# Antibody Changes on a Pentapeptide Repeat Protein

The target is a pentapeptide repeat-containing protein from unclassified Nostoc, perhaps one domain of it. Proteins of this family typically coil into a right-handed helix of stacked short strands.

Target sequence: MRGVDLCNINLEGSILIIDLSGAILRKANLRNTLWGDHCSCQEADFSGSDFTGINNESSCVFLRCNFSNTIWNQADLWQSTFEDCDLTDVNFDNADFSEVKLYG

The binder is an antibody Fv with a heavy chain (HC) and a light chain (LC), each numbered sequentially.

Starting design: VH: EVQLQQSGPELEKPGASVKISCKASGYVSEDNVFNWVKQSNGKSLEWIGNIGLEDGETSYNQKFKGRATLTVDKSSSTAYMQLKSLTSEDSAVYYCARSREGRPLFRYWGQGTTLTVSS VL: DIQMTQSPASLSASVGETVTITCRASKNIDKKLAWYQQKQGKSPQLLVYNAKIRNEGVPSRFSGSGSGTQFSLKINSLQPEDFGSYYCQHLDDDLTTFGGGTKLEIK

The site is made of loops. It mixes acidic residues (D37, E57, D76, D93, D96) with greasy ones (I15, I17, L34, W78) and polar neighbours such as N32 and N55. At the start, HC Y27 and four CDR-H3 arginines (R98, R100, R103, R107) make much of the modelled contact. Every verdict on binding here comes from a computed judgement of the interface, and the structures are modelled too; nothing is measured.

## 1. HC S29A/R98Y

In CDR-H1, HC S29 only grazes target D37 and E57. In CDR-H3, HC R98 forms a salt bridge with target E57. What follows if they become alanine and tyrosine?

Prediction: the modelled interaction gets far weaker, and the starting design remains the current lead. The model settles on no reliable placement, so there are no new contacts to read. Tyrosine cannot replace arginine's positive charge opposite E57, a likely part of the loss, though the changes are not separated.

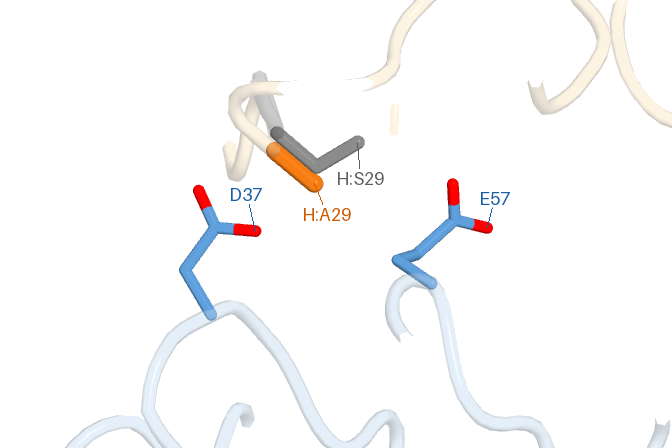
HC S29A near target D37 and E57, laid onto the earlier design's pose, with the old side chain gray, the new one orange and target residues blue. The close-ups each come from a single predicted structure, whose polar contacts are dashed; the description keeps to bonds found in a majority of the models.

## 2. HC R107L/LC I53F

HC R107, in CDR-H3, hydrogen-bonds to and packs against target N55 and forms a salt bridge with target D76. LC I53, in CDR-L2, packs against target D96. How does the candidate with leucine and phenylalanine fare?

Prediction: far weaker again, so the current lead stays. No dependable pose emerges. Leucine has no charge to pair with D76, which probably hurts; the share due to the bulkier phenylalanine is unknown.

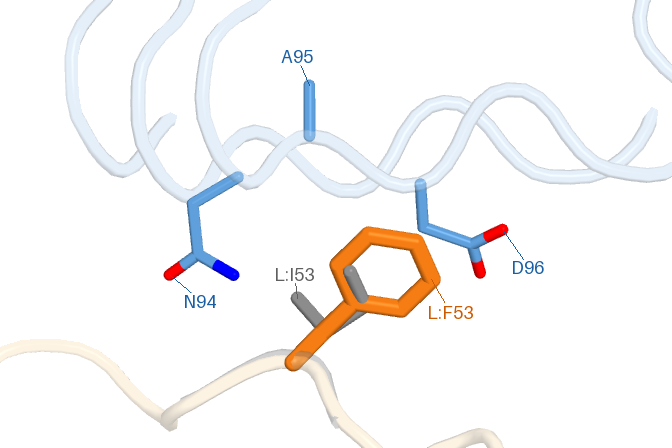
LC I53F near target N94, A95 and D96, laid onto the earlier design's pose.

## 3. HC S29N/LC N50K

HC S29 still only grazes target D37 and E57, while LC N50, in CDR-L2, hydrogen-bonds to target D96 and S98. Do asparagine and lysine serve better here?

Prediction: the modelled interaction becomes far weaker, and the current lead is unchanged. Again the binder has no trustworthy placement. Lysine's positive charge should suit D96, so simple charge matching does not explain this result.

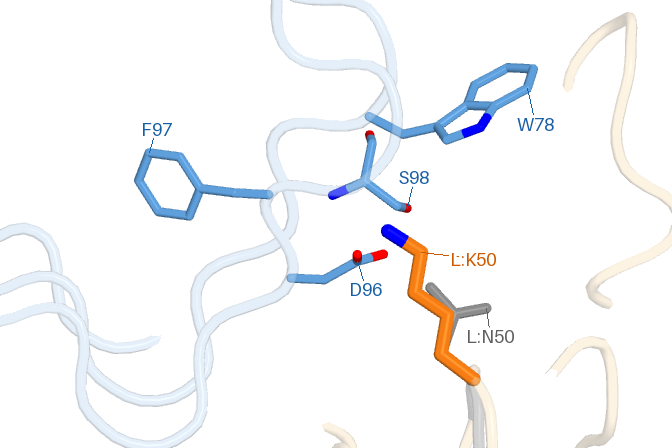
LC N50K near target W78, D96, F97 and S98, laid onto the earlier design's pose.

## 4. HC D31E/LC E56H

HC D31, in CDR-H1, lightly touches target E57. LC E56, in CDR-L2, packs against target N32. What do glutamate and histidine do?

Prediction: the modelled interaction gets stronger, and both changes carry forward into the current lead. The pose shifts. LC H56 now packs against target I15, T33 and L34, its side chain hydrogen-bonds to the backbone of G13, and its own backbone bonds to N55. HC E31 merely grazes S58, while HC Y27 gives up I15, L34 and G36. Histidine's ring, both polar and aromatic, may suit this mixed pocket, but the pair shares the credit.

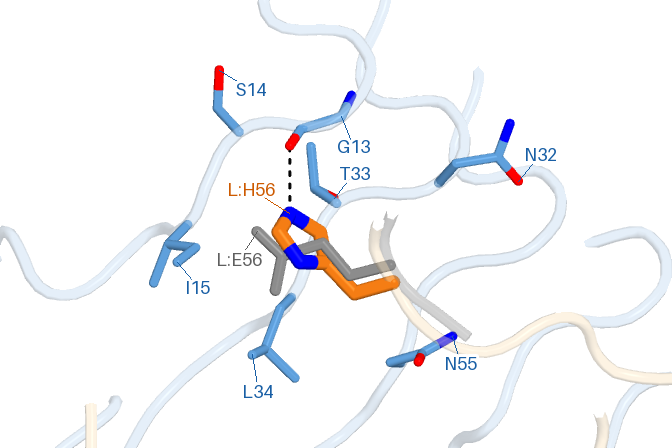
LC E56H near target G13, I15, N32, T33, L34 and N55, with the old binder laid onto the new pose.

## 5. HC Y108R/LC I53V

In the current lead, HC Y108 of CDR-H3 hydrogen-bonds to and packs against target E57, and LC I53 packs against target D76. Can arginine and valine take over?

Prediction: they make the modelled interaction far weaker, and the current lead holds. No pose can be relied on. Arginine should be attracted to E57, and valine is only slightly smaller than isoleucine, so the loss has no clear explanation.

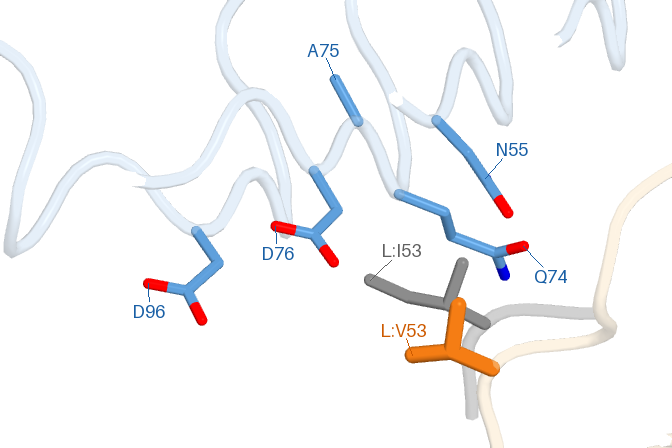
LC I53V near target N55, Q74, A75, D76 and D96.

## 6. LC Y49W/I53T

LC Y49, a framework residue, packs against target N55 and D76 and hydrogen-bonds to D76. LC I53 packs against D76. What if they become tryptophan and threonine?

Prediction: stronger. Both changes join the current lead. LC W49 packs against target D76 and D96, and LC T53 against A95. The pose shifts: HC Y27 regains I15, G36 and a hydrogen bond to the backbone of D37, while HC R107 loses a salt bridge with E57. Tryptophan's larger aromatic surface may help, but the two changes are not isolated.

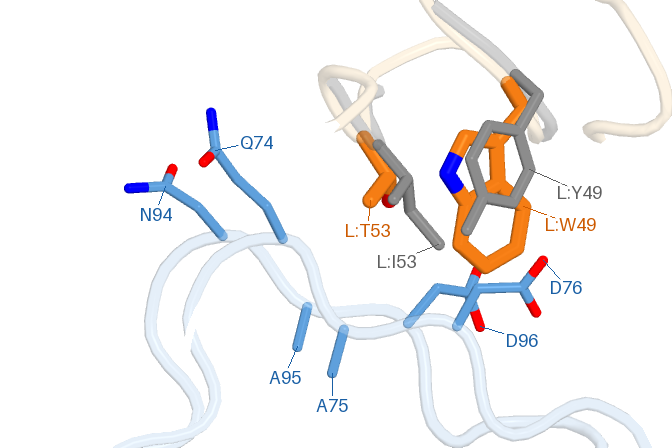
LC Y49W/I53T near target Q74, A75, D76, N94, A95 and D96, with the old binder laid onto the new pose.

## 7. HC R103N/LC T53Q

HC R103, in CDR-H3, pairs with target D76 in a salt bridge and packs against W78. LC T53 packs against target A95. How well do asparagine and glutamine replace them?

Prediction: the modelled interaction turns far weaker, leaving the current lead in place. The pose is not dependable. Asparagine is shorter and uncharged, so it likely forfeits the attraction to D76; glutamine's effect cannot be told apart.

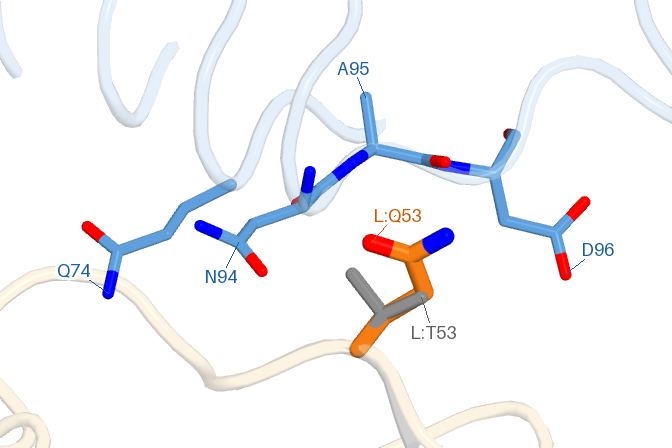
LC T53Q near target Q74, N94, A95 and D96, laid onto the earlier design's pose.

## 8. HC S29G/R100K

HC S29 now hydrogen-bonds to the backbone of target E57 and packs against it. HC R100, in CDR-H3, hydrogen-bonds to target N56, S59 and the backbones of E57 and W78, and packs against E57, S58 and W78. Are glycine and lysine enough?

Prediction: far weaker, with no change to the current lead. HC G29 barely meets D37. HC K100 gains a salt bridge with D37 and packs against E57, but R100's hydrogen bonds vanish. Lysine keeps the charge yet offers fewer hydrogen-bonding groups, a plausible part of the loss.

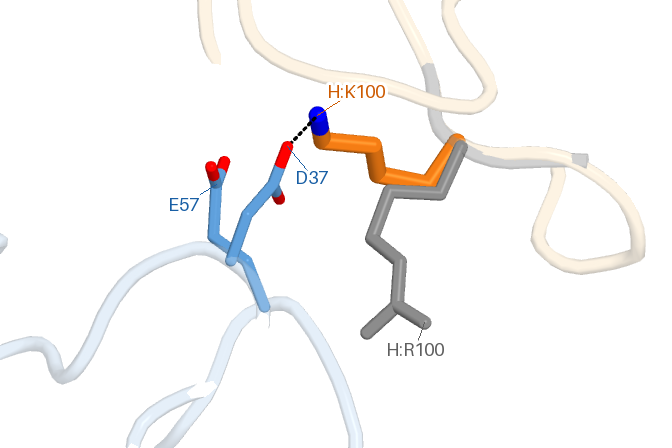
HC R100K near target D37 and E57, with the old binder laid onto the new pose.

## 9. HC R100L/LC N50R

HC R100 has the same broad network as in the previous trial. LC N50 hydrogen-bonds to and packs against target D96. What does the leucine and arginine candidate do?

Prediction: the modelled interaction gets weaker, though not drastically, and the current lead stands. HC L100 packs against D37 and E57 only. LC R50 gains salt bridges with D76 and D96, while HC Y27 loses I15, G36 and its bond to the backbone of D37. Leucine's side chain cannot hydrogen-bond, and the new charge pairs apparently do not compensate.

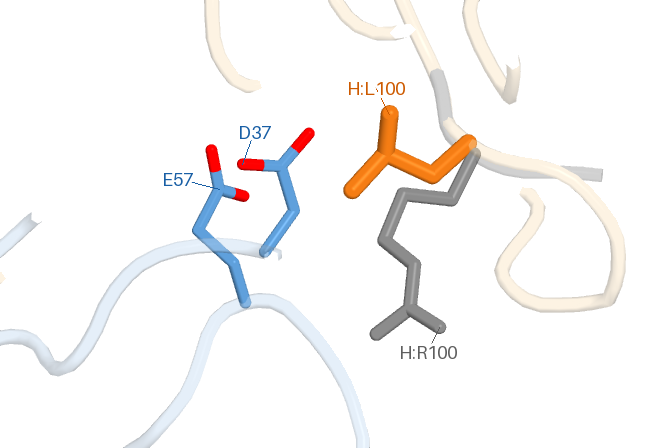
HC R100L near target D37 and E57, with the old binder laid onto the new pose.

## 10. HC S29T/LC N55H

HC S29 hydrogen-bonds to the backbone of target E57 and packs there. LC N55, in CDR-L2, barely reaches target Q74. What do threonine and histidine bring?

Prediction: a far weaker modelled interaction, so the current lead persists. HC T29 packs against D37 instead of E57, LC H55 finds no lasting contact, and HC Y27 loses its hydrogen bond to D37's side chain. Threonine keeps the hydroxyl but adds bulk, which may disturb this tight spot; the contacts hardly account for so large a drop.

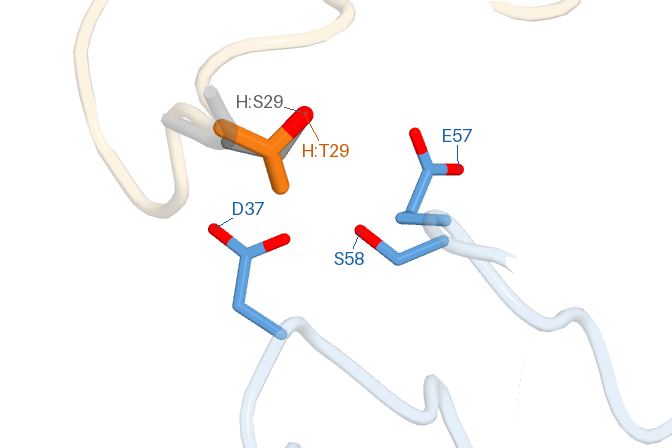
HC S29T near target D37, E57 and S58.

## 11. HC Y27F/R103Y

HC Y27 packs against target I15, I17, G36, D37 and E57 and hydrogen-bonds to D37 through both its side chain and backbone. HC R103 bridges to D76 and packs against W78. Can phenylalanine and tyrosine stand in?

Prediction: the current lead survives, as the modelled interaction gets far weaker. No firm pose is found. Phenylalanine lacks tyrosine's hydroxyl and tyrosine lacks arginine's charge; either loss could matter.

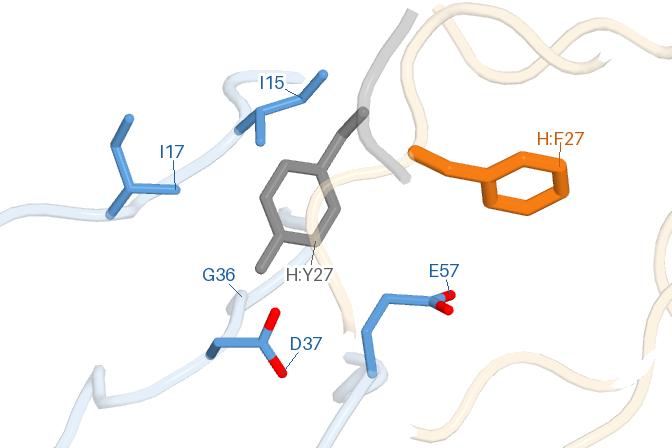
HC Y27F near target I15, I17, G36, D37 and E57, laid onto the earlier design's pose.

## 12. HC S29G/E31N

HC S29 holds the backbone of target E57, and HC E31 packs against target S58. What happens with glycine and asparagine?

Prediction: far weaker; the current lead does not move. HC G29 just brushes D37, and HC N31 just brushes E57 and S58. HC Y27 gains L34, but LC T53 loses A95. Glycine has no side chain to hydrogen-bond with, a likely contributor.

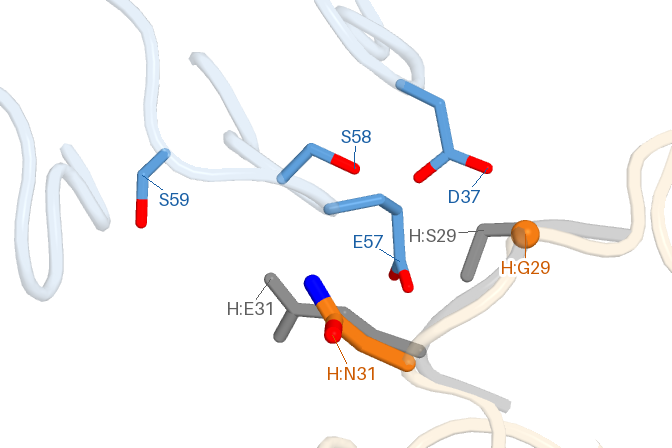
HC S29G/E31N near target D37, E57, S58 and S59.

## 13. HC E31D/LC W49Y

Here both positions return to their starting residues. HC E31 packs against target S58, and LC W49 against D76 and D96. Does the reversal matter?

Prediction: the modelled interaction becomes weaker, and the current lead keeps glutamate and tryptophan. LC Y49 hydrogen-bonds to and packs against target N55 and D76, and HC R100 gains a salt bridge with D37, but HC Y27 loses I15, I17 and G36. Tyrosine's smaller aromatic surface may contribute.

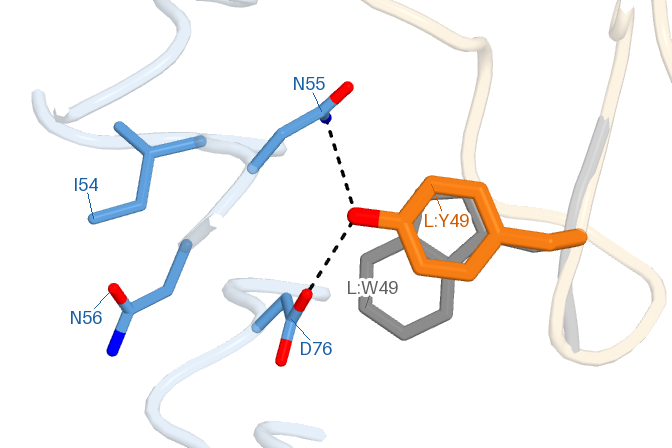
LC W49Y near target I54, N55, N56 and D76, with the old binder laid onto the new pose.

## 14. HC E101Q/R103V

HC E101, in CDR-H3, grazes target W78. HC R103 bridges to D76 and packs against W78. What do glutamine and valine change?

Prediction: the modelled interaction is far weaker, and the current lead remains. No placement is reliable. Valine cannot form the salt bridge with D76, the likeliest visible cause, though E101Q is not tested alone.

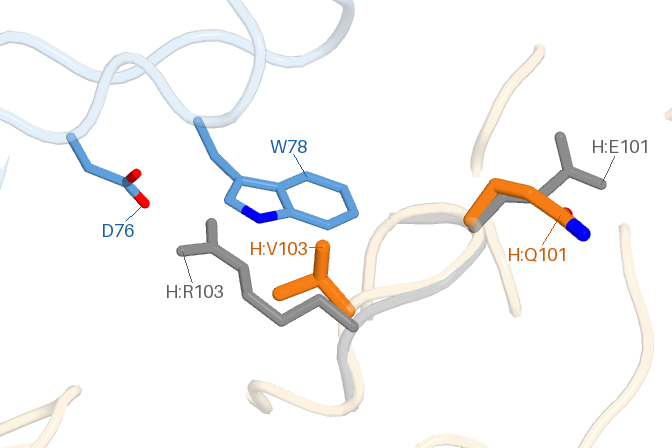
HC E101Q/R103V near target D76 and W78, laid onto the earlier design's pose.

## 15. HC E30K/LC T53L

HC E30, in CDR-H1, packs against target D37 and bonds to it through its backbone, but sets a like charge beside it; it also hydrogen-bonds to H38. LC T53 packs against A95. What do lysine and leucine offer?

Prediction: stronger, and both changes enter the current lead. HC K30 makes no steady contact, while LC L53 packs against N94, A95 and D96. HC R103 adds a salt bridge with D96, and HC Y27 adds L34. Removing the negative charge near D37 probably eases repulsion, and leucine offers more greasy surface; their shares are unknown.

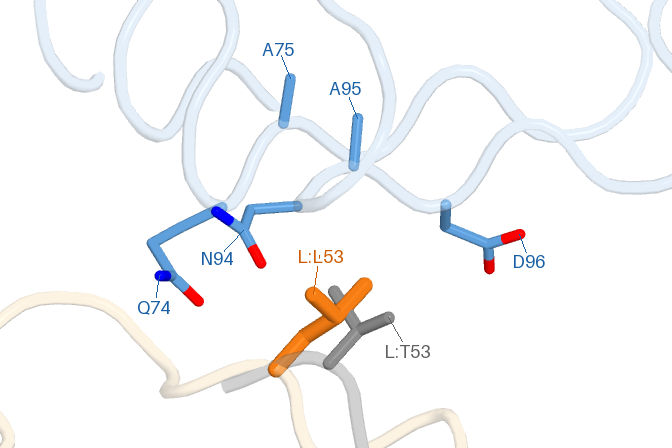
LC T53L near target Q74, A75, N94, A95 and D96.

## 16. HC S29G/Y108L

In the new lead HC S29 only grazes target E57, and HC Y108 only grazes L34. Are glycine and leucine tolerated?

Prediction: the modelled interaction gets far weaker, so the current lead stays. HC G29 grazes D37 and HC L108 touches nothing steadily. HC R103 loses its salt bridge with D96, and LC K52 its hydrogen bond to the backbone of D93. Those losses fit the direction, but not obviously the size.

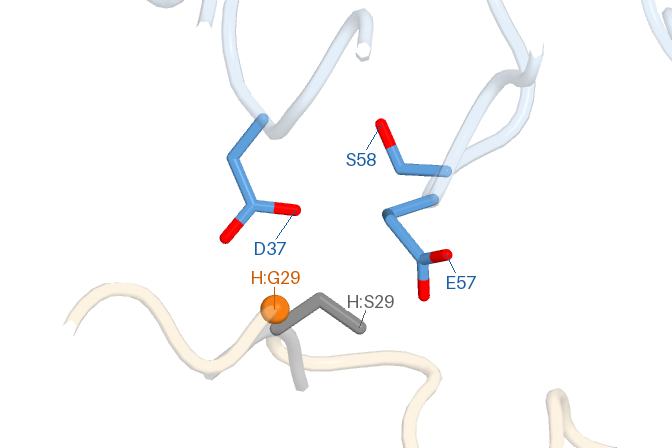
HC S29G near target D37, E57 and S58.

## 17. HC Y27Q/R107K

HC Y27 packs against target I15, L34 and G36 and hydrogen-bonds to the backbone of D37. HC R107 forms a salt bridge with D76. Do glutamine and lysine preserve this?

Prediction: far weaker, and the current lead stands. The pose is unreliable. Glutamine is polar but not aromatic, so it probably covers the greasy patch poorly; lysine keeps the charge, so its part is less clear.

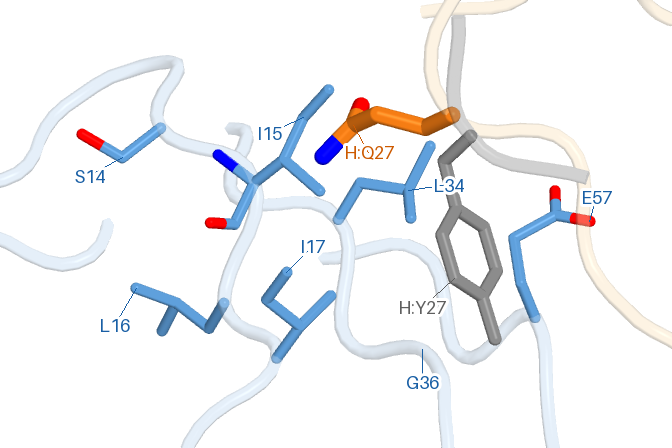
HC Y27Q near target I15, I17, L34, G36 and E57, laid onto the earlier design's pose.

## What this target wants

The best design is the one carrying HC E30K/D31E and LC Y49W/I53L/E56H. Its modelled interaction is far stronger than the start's.

Final design: VH: EVQLQQSGPELEKPGASVKISCKASGYVSKENVFNWVKQSNGKSLEWIGNIGLEDGETSYNQKFKGRATLTVDKSSSTAYMQLKSLTSEDSAVYYCARSREGRPLFRYWGQGTTLTVSS VL: DIQMTQSPASLSASVGETVTITCRASKNIDKKLAWYQQKQGKSPQLLVWNAKLRNHGVPSRFSGSGSGTQFSLKINSLQPEDFGSYYCQHLDDDLTTFGGGTKLEIK

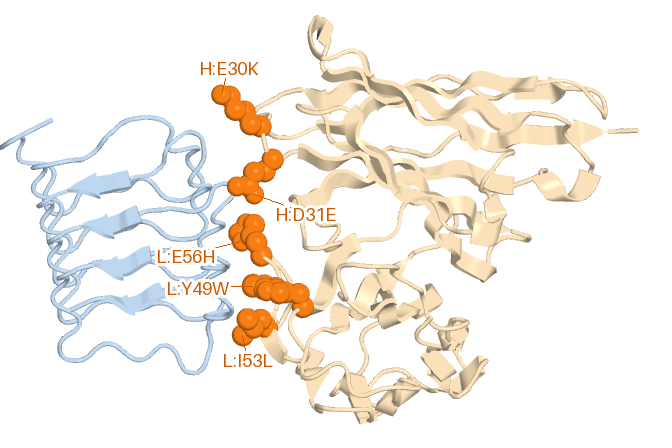
The whole final complex, with the target pale blue, the binder pale orange and side chains that differ from the start as orange spheres.

The predictions favor positive charge facing the acidic loops. HC R98 pairs with E57, and HC R103 and R107 with D76; R103 also reaches D96. Uncharged replacements there always accompany large losses. Charge alone seems insufficient: lysine at HC 100 or 107 also appears in far weaker candidates, and arginine at 100 makes a wide hydrogen-bond network.

HC 27 favors tyrosine, aromatic for I15, L34 and G36 and polar for D37. HC 29 favors serine: alanine, asparagine, glycine and threonine all coincide with large losses. On the light chain, tryptophan at 49, leucine at 53 and histidine at 56 make up the favored surface, although valine and phenylalanine at 53 appear in failed pairs, so greasiness alone is no guarantee.

The predictions advise against a negative charge at HC 30 beside D37, and against trading the CDR-H3 arginines. Every candidate combines two changes, so each lesson about a single position remains an inference.